# Mutating a minibinder against anthranilate synthase

Target, anthranilate synthase (possibly a single domain of it): MILLIDNYDSFSYNLYQLIGQIDDDIKVFRNDKITLDEISKLNPSMILLSPGPGRPEDAGLCIDIVKEFYDKIPILGVCLGHQSICMAFGGVISYASELMHGKSSIISLSDDLIFEGLNKEITVGRYHSLSLKDKTLPKELKLIARSDDGEIMAVKHEKFNVYGLQFHPESILTPDGLSILTNFSELIKEEI

Starting binder: QKEKNEEIAKLLVEKLKEKYGKDIIESYEDGDEEKYIEELAKLQFHPEFLNSKKLYIPFNGEYLEIELDEDLKKRIIEILNQ

Nothing here was tested at the bench: all structures and effects on binding are model predictions.

## Design 1: p.His46Ile/p.Phe49Val

With p.His46Ile/p.Phe49Val, the design ranks worse than the starting binder, our first baseline. Two aromatic residues in a binder loop become branched aliphatic ones. Neither sequence docks convincingly, so there are no reliable contacts to explain the drop.

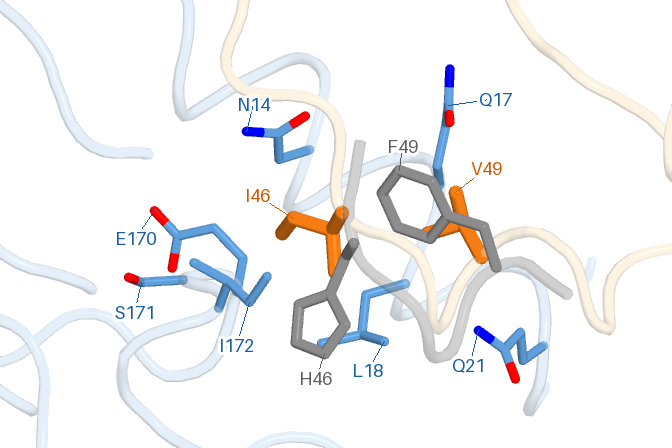
The p.His46Ile/p.Phe49Val site near target Asn14, Gln17 and Ile172, with old side chains in gray, new ones in orange and target residues in blue. Only one of the repeated predictions is pictured each time, with dashes for its possible hydrogen bonds; the discussion ignores those that don't recur across predictions.

## Design 2: p.Gln44Asn/p.His46Tyr

The pair p.Gln44Asn/p.His46Tyr ranks about level with the baseline. It shortens an amide and enlarges a ring in the same loop, but the binder's placement stays uncertain. The starting sequence is kept.

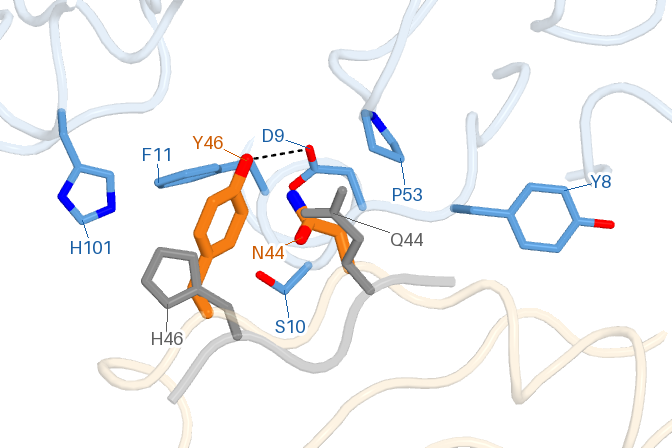
The p.Gln44Asn/p.His46Tyr site near target Asp9, Ser10 and Phe11, with the old binder overlaid on the new pose.

## Design 3: p.Glu48Arg/p.Phe49Tyr

Introducing p.Glu48Arg/p.Phe49Tyr gives what is expected to be a stronger binder, and it becomes the baseline. A credible pose now appears. The binder's Arg48 hydrogen-bonds to the backbone of target Ser171 and Thr174, rests against Ile172, and uses its own backbone to bond with Gln21. Binder Tyr49 lies against target Asn14, Gln17, Leu18 and Ile172, with hydrogen bonds to Asn14 and the Glu170 backbone.

Both mutations add hydrogen-bond donors, which plausibly suit the backbone carbonyls of this target loop. They arrive together, so this design cannot divide the credit.

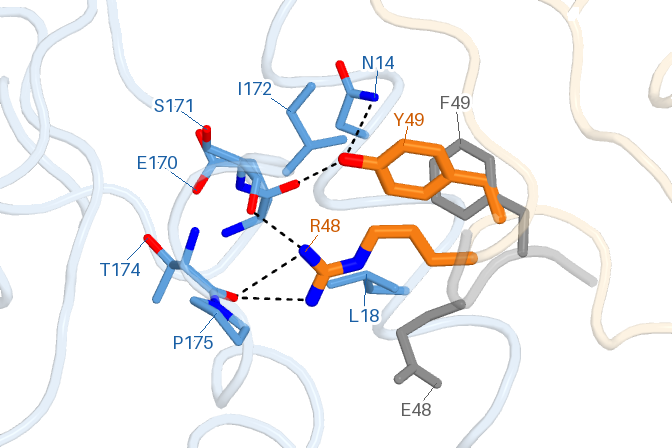
The p.Glu48Arg/p.Phe49Tyr mutations beside target Asn14, Leu18, Glu170, Ser171, Ile172 and Thr174.

## Design 4: p.Lys42Arg

The ranking is essentially unchanged by p.Lys42Arg. Lys42, in the binder's third helix, only grazes target Ser10, and arginine finds no lasting partner. Exchanging positive side chains at the fringe seems to matter little, so lysine stays.

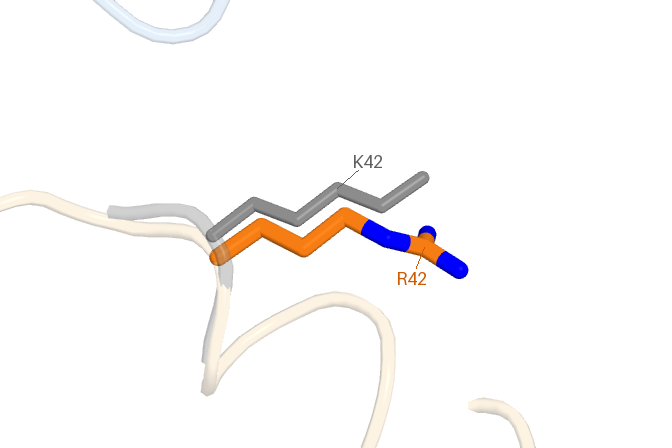
The binder's p.Lys42Arg site, with no target residue near enough to show.

## Design 5: p.Arg48Glu/p.Tyr63Phe

Combining p.Arg48Glu/p.Tyr63Phe is expected to make a much weaker binder. The pose is no longer dependable. Glutamate cannot replace Arg48 as a donor to the target backbone. Tyr63, on the binder's second strand, sits against target Tyr13, Tyr16 and Val28 in the baseline and bonds to the Tyr13 backbone, but phenylalanine lacks its hydroxyl. Either loss could be responsible.

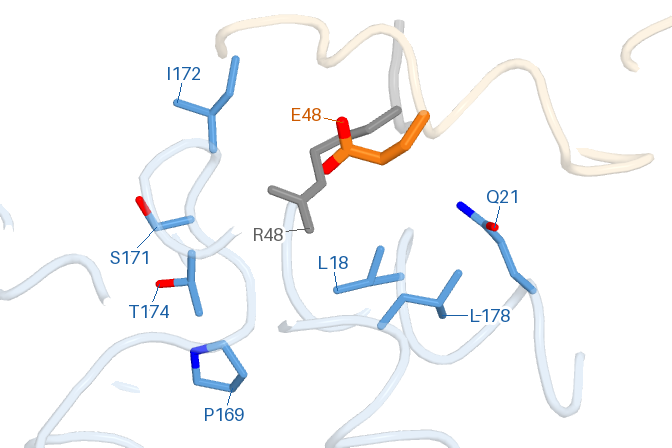
The p.Arg48Glu mutation near target Gln21, Ser171, Ile172 and Thr174.

## Design 6: p.Phe45Gln/p.His46Phe

The design carrying p.Phe45Gln/p.His46Phe ranks worse. In the baseline, binder Phe45 brushes target Tyr13 and binder His46 leans on target Ile172, whereas the mutant has no well-defined placement. These modest contacts explain little. Perhaps one or both residues help shape the binder loop.

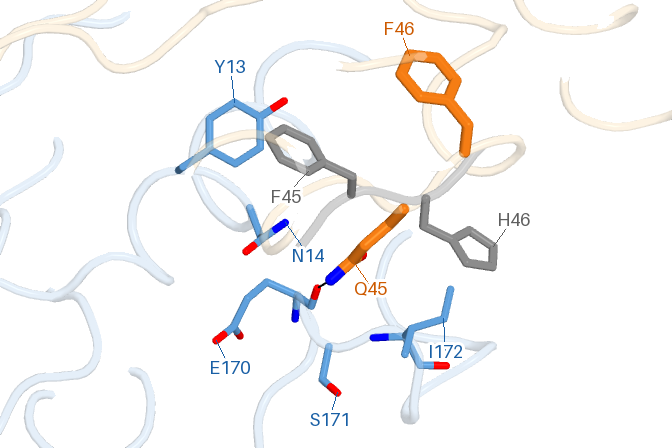
The p.Phe45Gln/p.His46Phe mutations near target Tyr13, Asn14 and Ile172.

## Design 7: p.His46Val/p.Tyr49Asn

A far worse ranking follows p.His46Val/p.Tyr49Asn. The model can no longer place the binder with confidence. Asparagine can form hydrogen bonds, but is probably too short to span the target's helix and loop as Tyr49 does. Valine also removes the ring that meets target Ile172, so the two effects cannot be separated.

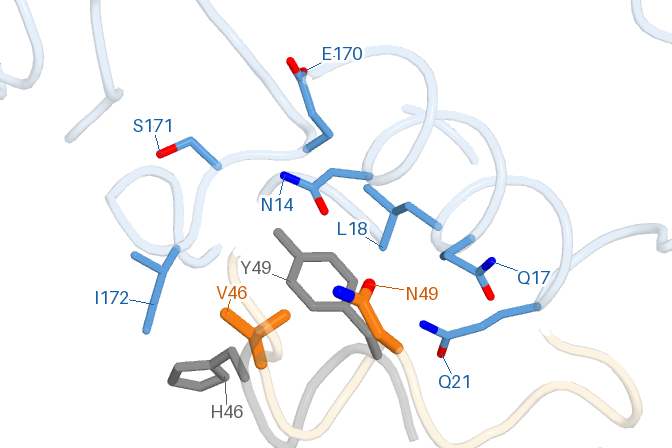
The p.His46Val/p.Tyr49Asn mutations near target Asn14, Gln17, Leu18 and Ile172.

## Design 8: p.Leu12Tyr/p.Tyr56His

With p.Leu12Tyr/p.Tyr56His, the design is expected to be a much stronger binder and takes over as the baseline. Leu12, in the binder's first helix, has no stable target contact, while tyrosine reaches target Tyr13 to pack and hydrogen-bond. On the binder's first strand, His56 keeps the old tyrosine's packing with target Tyr16 and backbone bond to Gln17. It gives up packing on Gln17 and adds a hydrogen bond to Tyr16.

Elsewhere, binder Gln44 gains a bond to target Tyr127 and binder Tyr63 touches target Ser12, while binder Tyr49 loses its bond to Asn14. Polar rings seem well matched to the target's tyrosines, though neither mutation is tested alone.

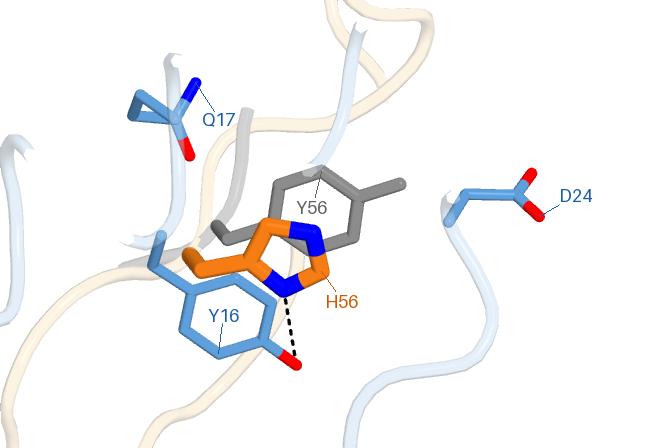
The p.Tyr56His mutation beside target Tyr16, Gln17 and Asp24.

## Design 9: p.Tyr49Ser

On its own, p.Tyr49Ser ranks far worse. Baseline Tyr49 nestles among target Asn14, Gln17, Leu18 and Ile172 and now bonds to the backbone of both Glu170 and Ile172. With serine, no trustworthy pose remains. A hydroxyl on such a short side chain presumably can neither fill that space nor reach the target loop.

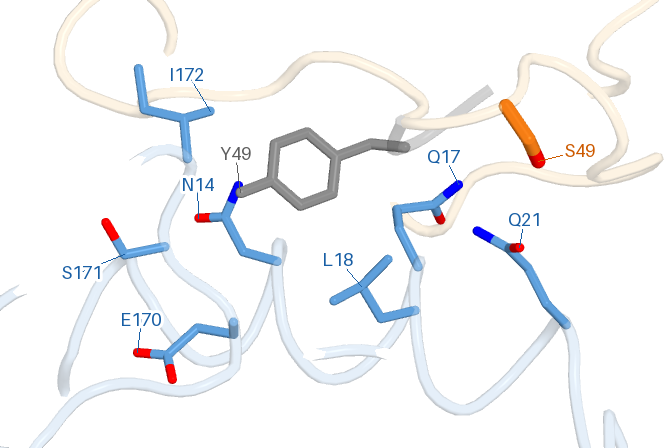
The p.Tyr49Ser variant overlaid on the earlier design's pose, near target Asn14, Leu18, Glu170 and Ile172.

## Design 10: p.Leu43Ser

A much weaker binder is expected from p.Leu43Ser. Leu43, in the binder loop, packs against target Ser10 and Tyr13. Serine still touches Tyr13 and makes a hydrogen bond to the Ser10 backbone.

The surrounding contacts shift as well. Binder Phe45 meets target Tyr13, Tyr49 regains its bond to Asn14, and Tyr63 bonds to the Ser12 backbone. However, Tyr49 loses its bonds to target Gln17 and Ile172, and binder Ser52 loses its bond to Gln17. Leucine's nonpolar bulk may seat the loop in a way that new polar contacts cannot make up for.

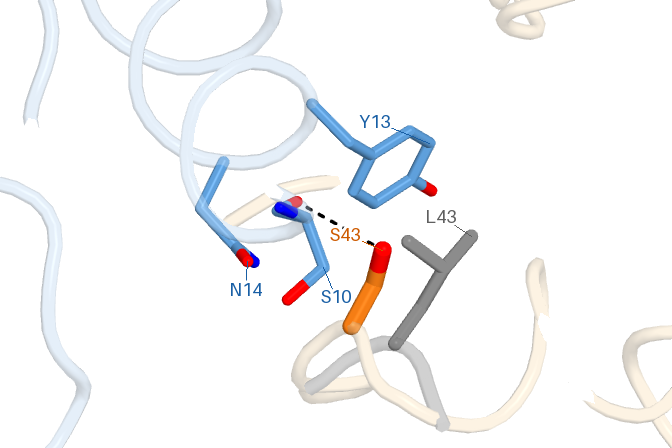
The p.Leu43Ser mutation beside target Ser10, Tyr13 and Asn14.

## Design 11: p.Gln44Ala/p.Arg48Tyr

The double mutant p.Gln44Ala/p.Arg48Tyr ranks far below the baseline. Its docking is unreliable. Binder Gln44 normally lies against target Phe11 and Ile172 and bonds to Tyr127 and the Ile172 backbone, and alanine removes most of that side chain. Tyrosine at 48 lacks the flexible, multi-donor side chain with which arginine reaches target Ser171 and Thr174. Either change, or both, may be to blame.

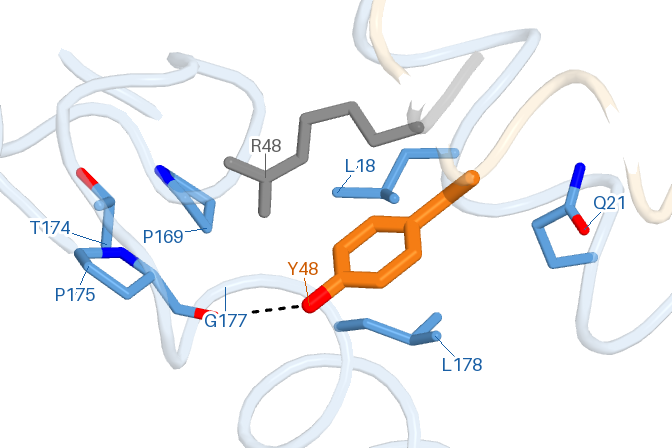
The p.Arg48Tyr mutation near target Leu18, Gln21, Thr174 and Pro175.

## Design 12: p.Gln44Ile

The p.Gln44Ile design is expected to be a weaker binder. Isoleucine preserves the packing on target Phe11 and the bond from its own backbone to Asn14, but loses glutamine's contacts with Tyr127 and Ile172. Binder Tyr49 also lets go of the Ile172 backbone, while binder His56 gains a bond to Gln17. Position 44 appears to prefer a side chain with a polar tip.

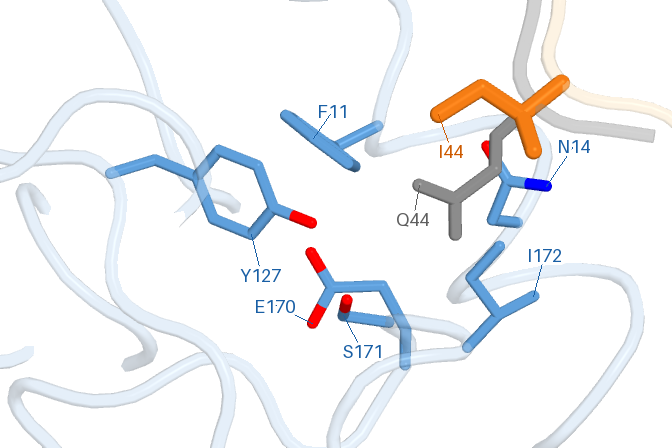
The p.Gln44Ile mutation among target Phe11, Asn14, Tyr127 and Ile172.

## Design 13: p.Tyr49Phe

Making p.Tyr49Phe sends the design far down the ranking. Only the hydroxyl is removed, yet the binder loses its defined pose. Phenylalanine could offer similar packing, so the likely cause is the loss of hydrogen bonds to the backbone of target Glu170 and Ile172. This suggests that the tyrosine contributes to the gain in design 3, without settling the share of Arg48.

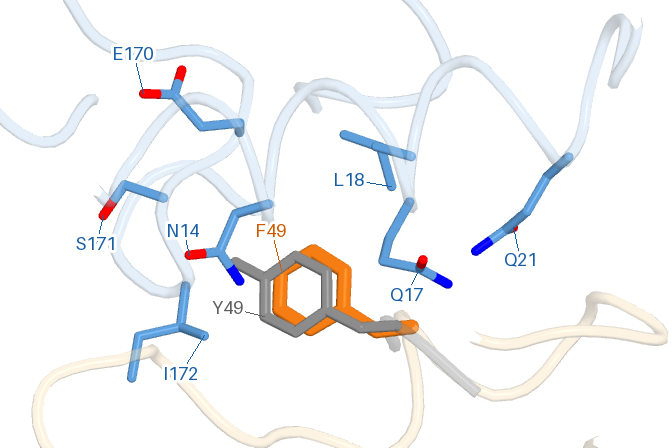
The p.Tyr49Phe mutation near target Asn14, Leu18, Glu170 and Ile172.

## Design 14: p.Tyr49Leu

With p.Tyr49Leu, the prediction is again a much weaker binder. No convincing complex forms in the model. Leucine is a reasonable chemical match for target Leu18 and Ile172, but has neither tyrosine's reach nor its donor. Taken with serine and phenylalanine, this implies that the site needs the ring and the hydroxyl together.

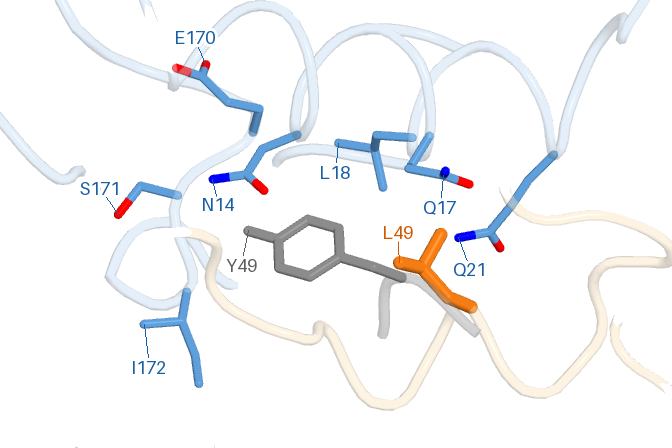
The p.Tyr49Leu mutation near target Gln17, Leu18, Glu170 and Ile172.

## Design 15: p.Leu55Phe

The p.Leu55Phe design ranks far worse. Leu55, on the binder's first strand, only skims target Tyr13 and Gln17. Phenylalanine packs on Gln17, but binder Tyr12 loses both its packing and its hydrogen bond with target Tyr13, and binder Tyr49 loses its backbone bond to Gln17. The larger ring may push neighboring parts of the binder out of position.

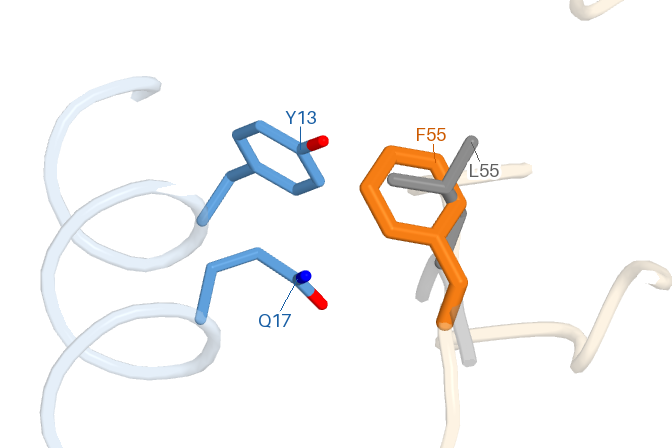
The p.Leu55Phe mutation beside target Tyr13 and Gln17.

## Design 16: p.Gln44Arg

Substituting p.Gln44Arg yields what is expected to be a stronger binder, and the mutation is kept. Arginine retains the packing on target Phe11 and the backbone bond to Asn14, and trades glutamine's contacts with Tyr127 and Ile172 for a hydrogen bond to Ser10. Binder Tyr49 loses its bond to the Ile172 backbone, and binder Tyr63 no longer touches target Ser12.

Isoleucine gives up much the same contacts and ranks worse, so the difference may lie in arginine's long, polar side chain finding Ser10. The contacts alone do not fully explain why it beats glutamine.

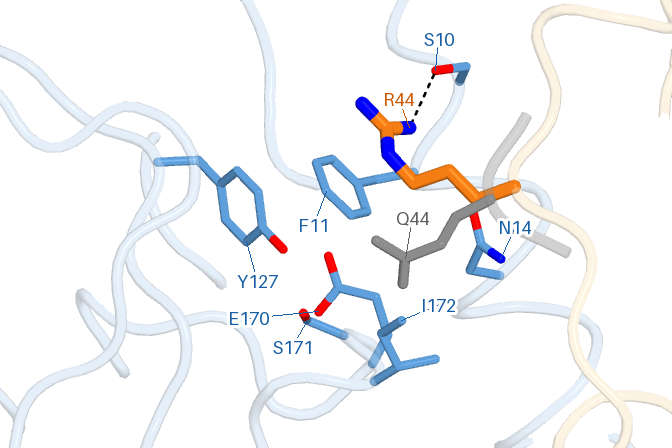
The p.Gln44Arg mutation among target Ser10, Phe11, Asn14, Tyr127 and Ile172.

## The resulting binder

Design 16 is the best overall. It carries p.Leu12Tyr/p.Gln44Arg/p.Glu48Arg/p.Phe49Tyr/p.Tyr56His, ranks far better than the start and has a confidently predicted interface.

Final binder: QKEKNEEIAKLYVEKLKEKYGKDIIESYEDGDEEKYIEELAKLRFHPRYLNSKKLHIPFNGEYLEIELDEDLKKRIIEILNQ

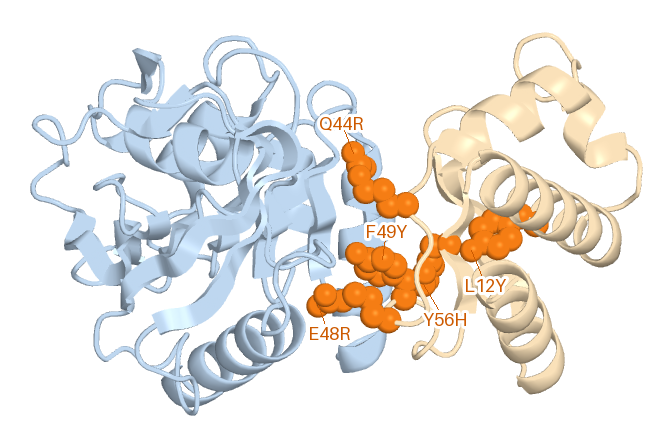
The whole final complex, with the target in pale blue, the binder in pale orange and side chains that differ from the start as orange spheres.

## What this target wants from a binder

The predictions favor a binder that covers the target's helical surface from Ser10 to Gln21 and donates hydrogen bonds to the backbone of the loop from Glu170 to Thr174. The clearest preference is for tyrosine at binder position 49, with its ring against target Asn14, Gln17, Leu18 and Ile172 and its hydroxyl reaching Glu170. Arg48 complements it at target Ser171 and Thr174, although it is only ever changed alongside another residue.

In the same binder loop, position 44 does best with a long, polar-tipped side chain against target Phe11, arginine ahead of glutamine. Position 43 favors leucine's nonpolar bulk against target Tyr13, and His46 rests on target Ile172.

Around target Tyr13 and Tyr16, the favored design uses polar rings at binder positions 12, 56 and 63, whose individual contributions remain unresolved. Binder Pro58 adds packing on Tyr13, while Ser52, His56 and the Lys54 backbone hydrogen-bond to target Gln17.

The predictions argue against removing either the ring or the hydroxyl at 49, shrinking 43 to serine, putting isoleucine at 44, or enlarging 55 to phenylalanine. They also disfavor designs that gain a local contact while unsettling established ones nearby.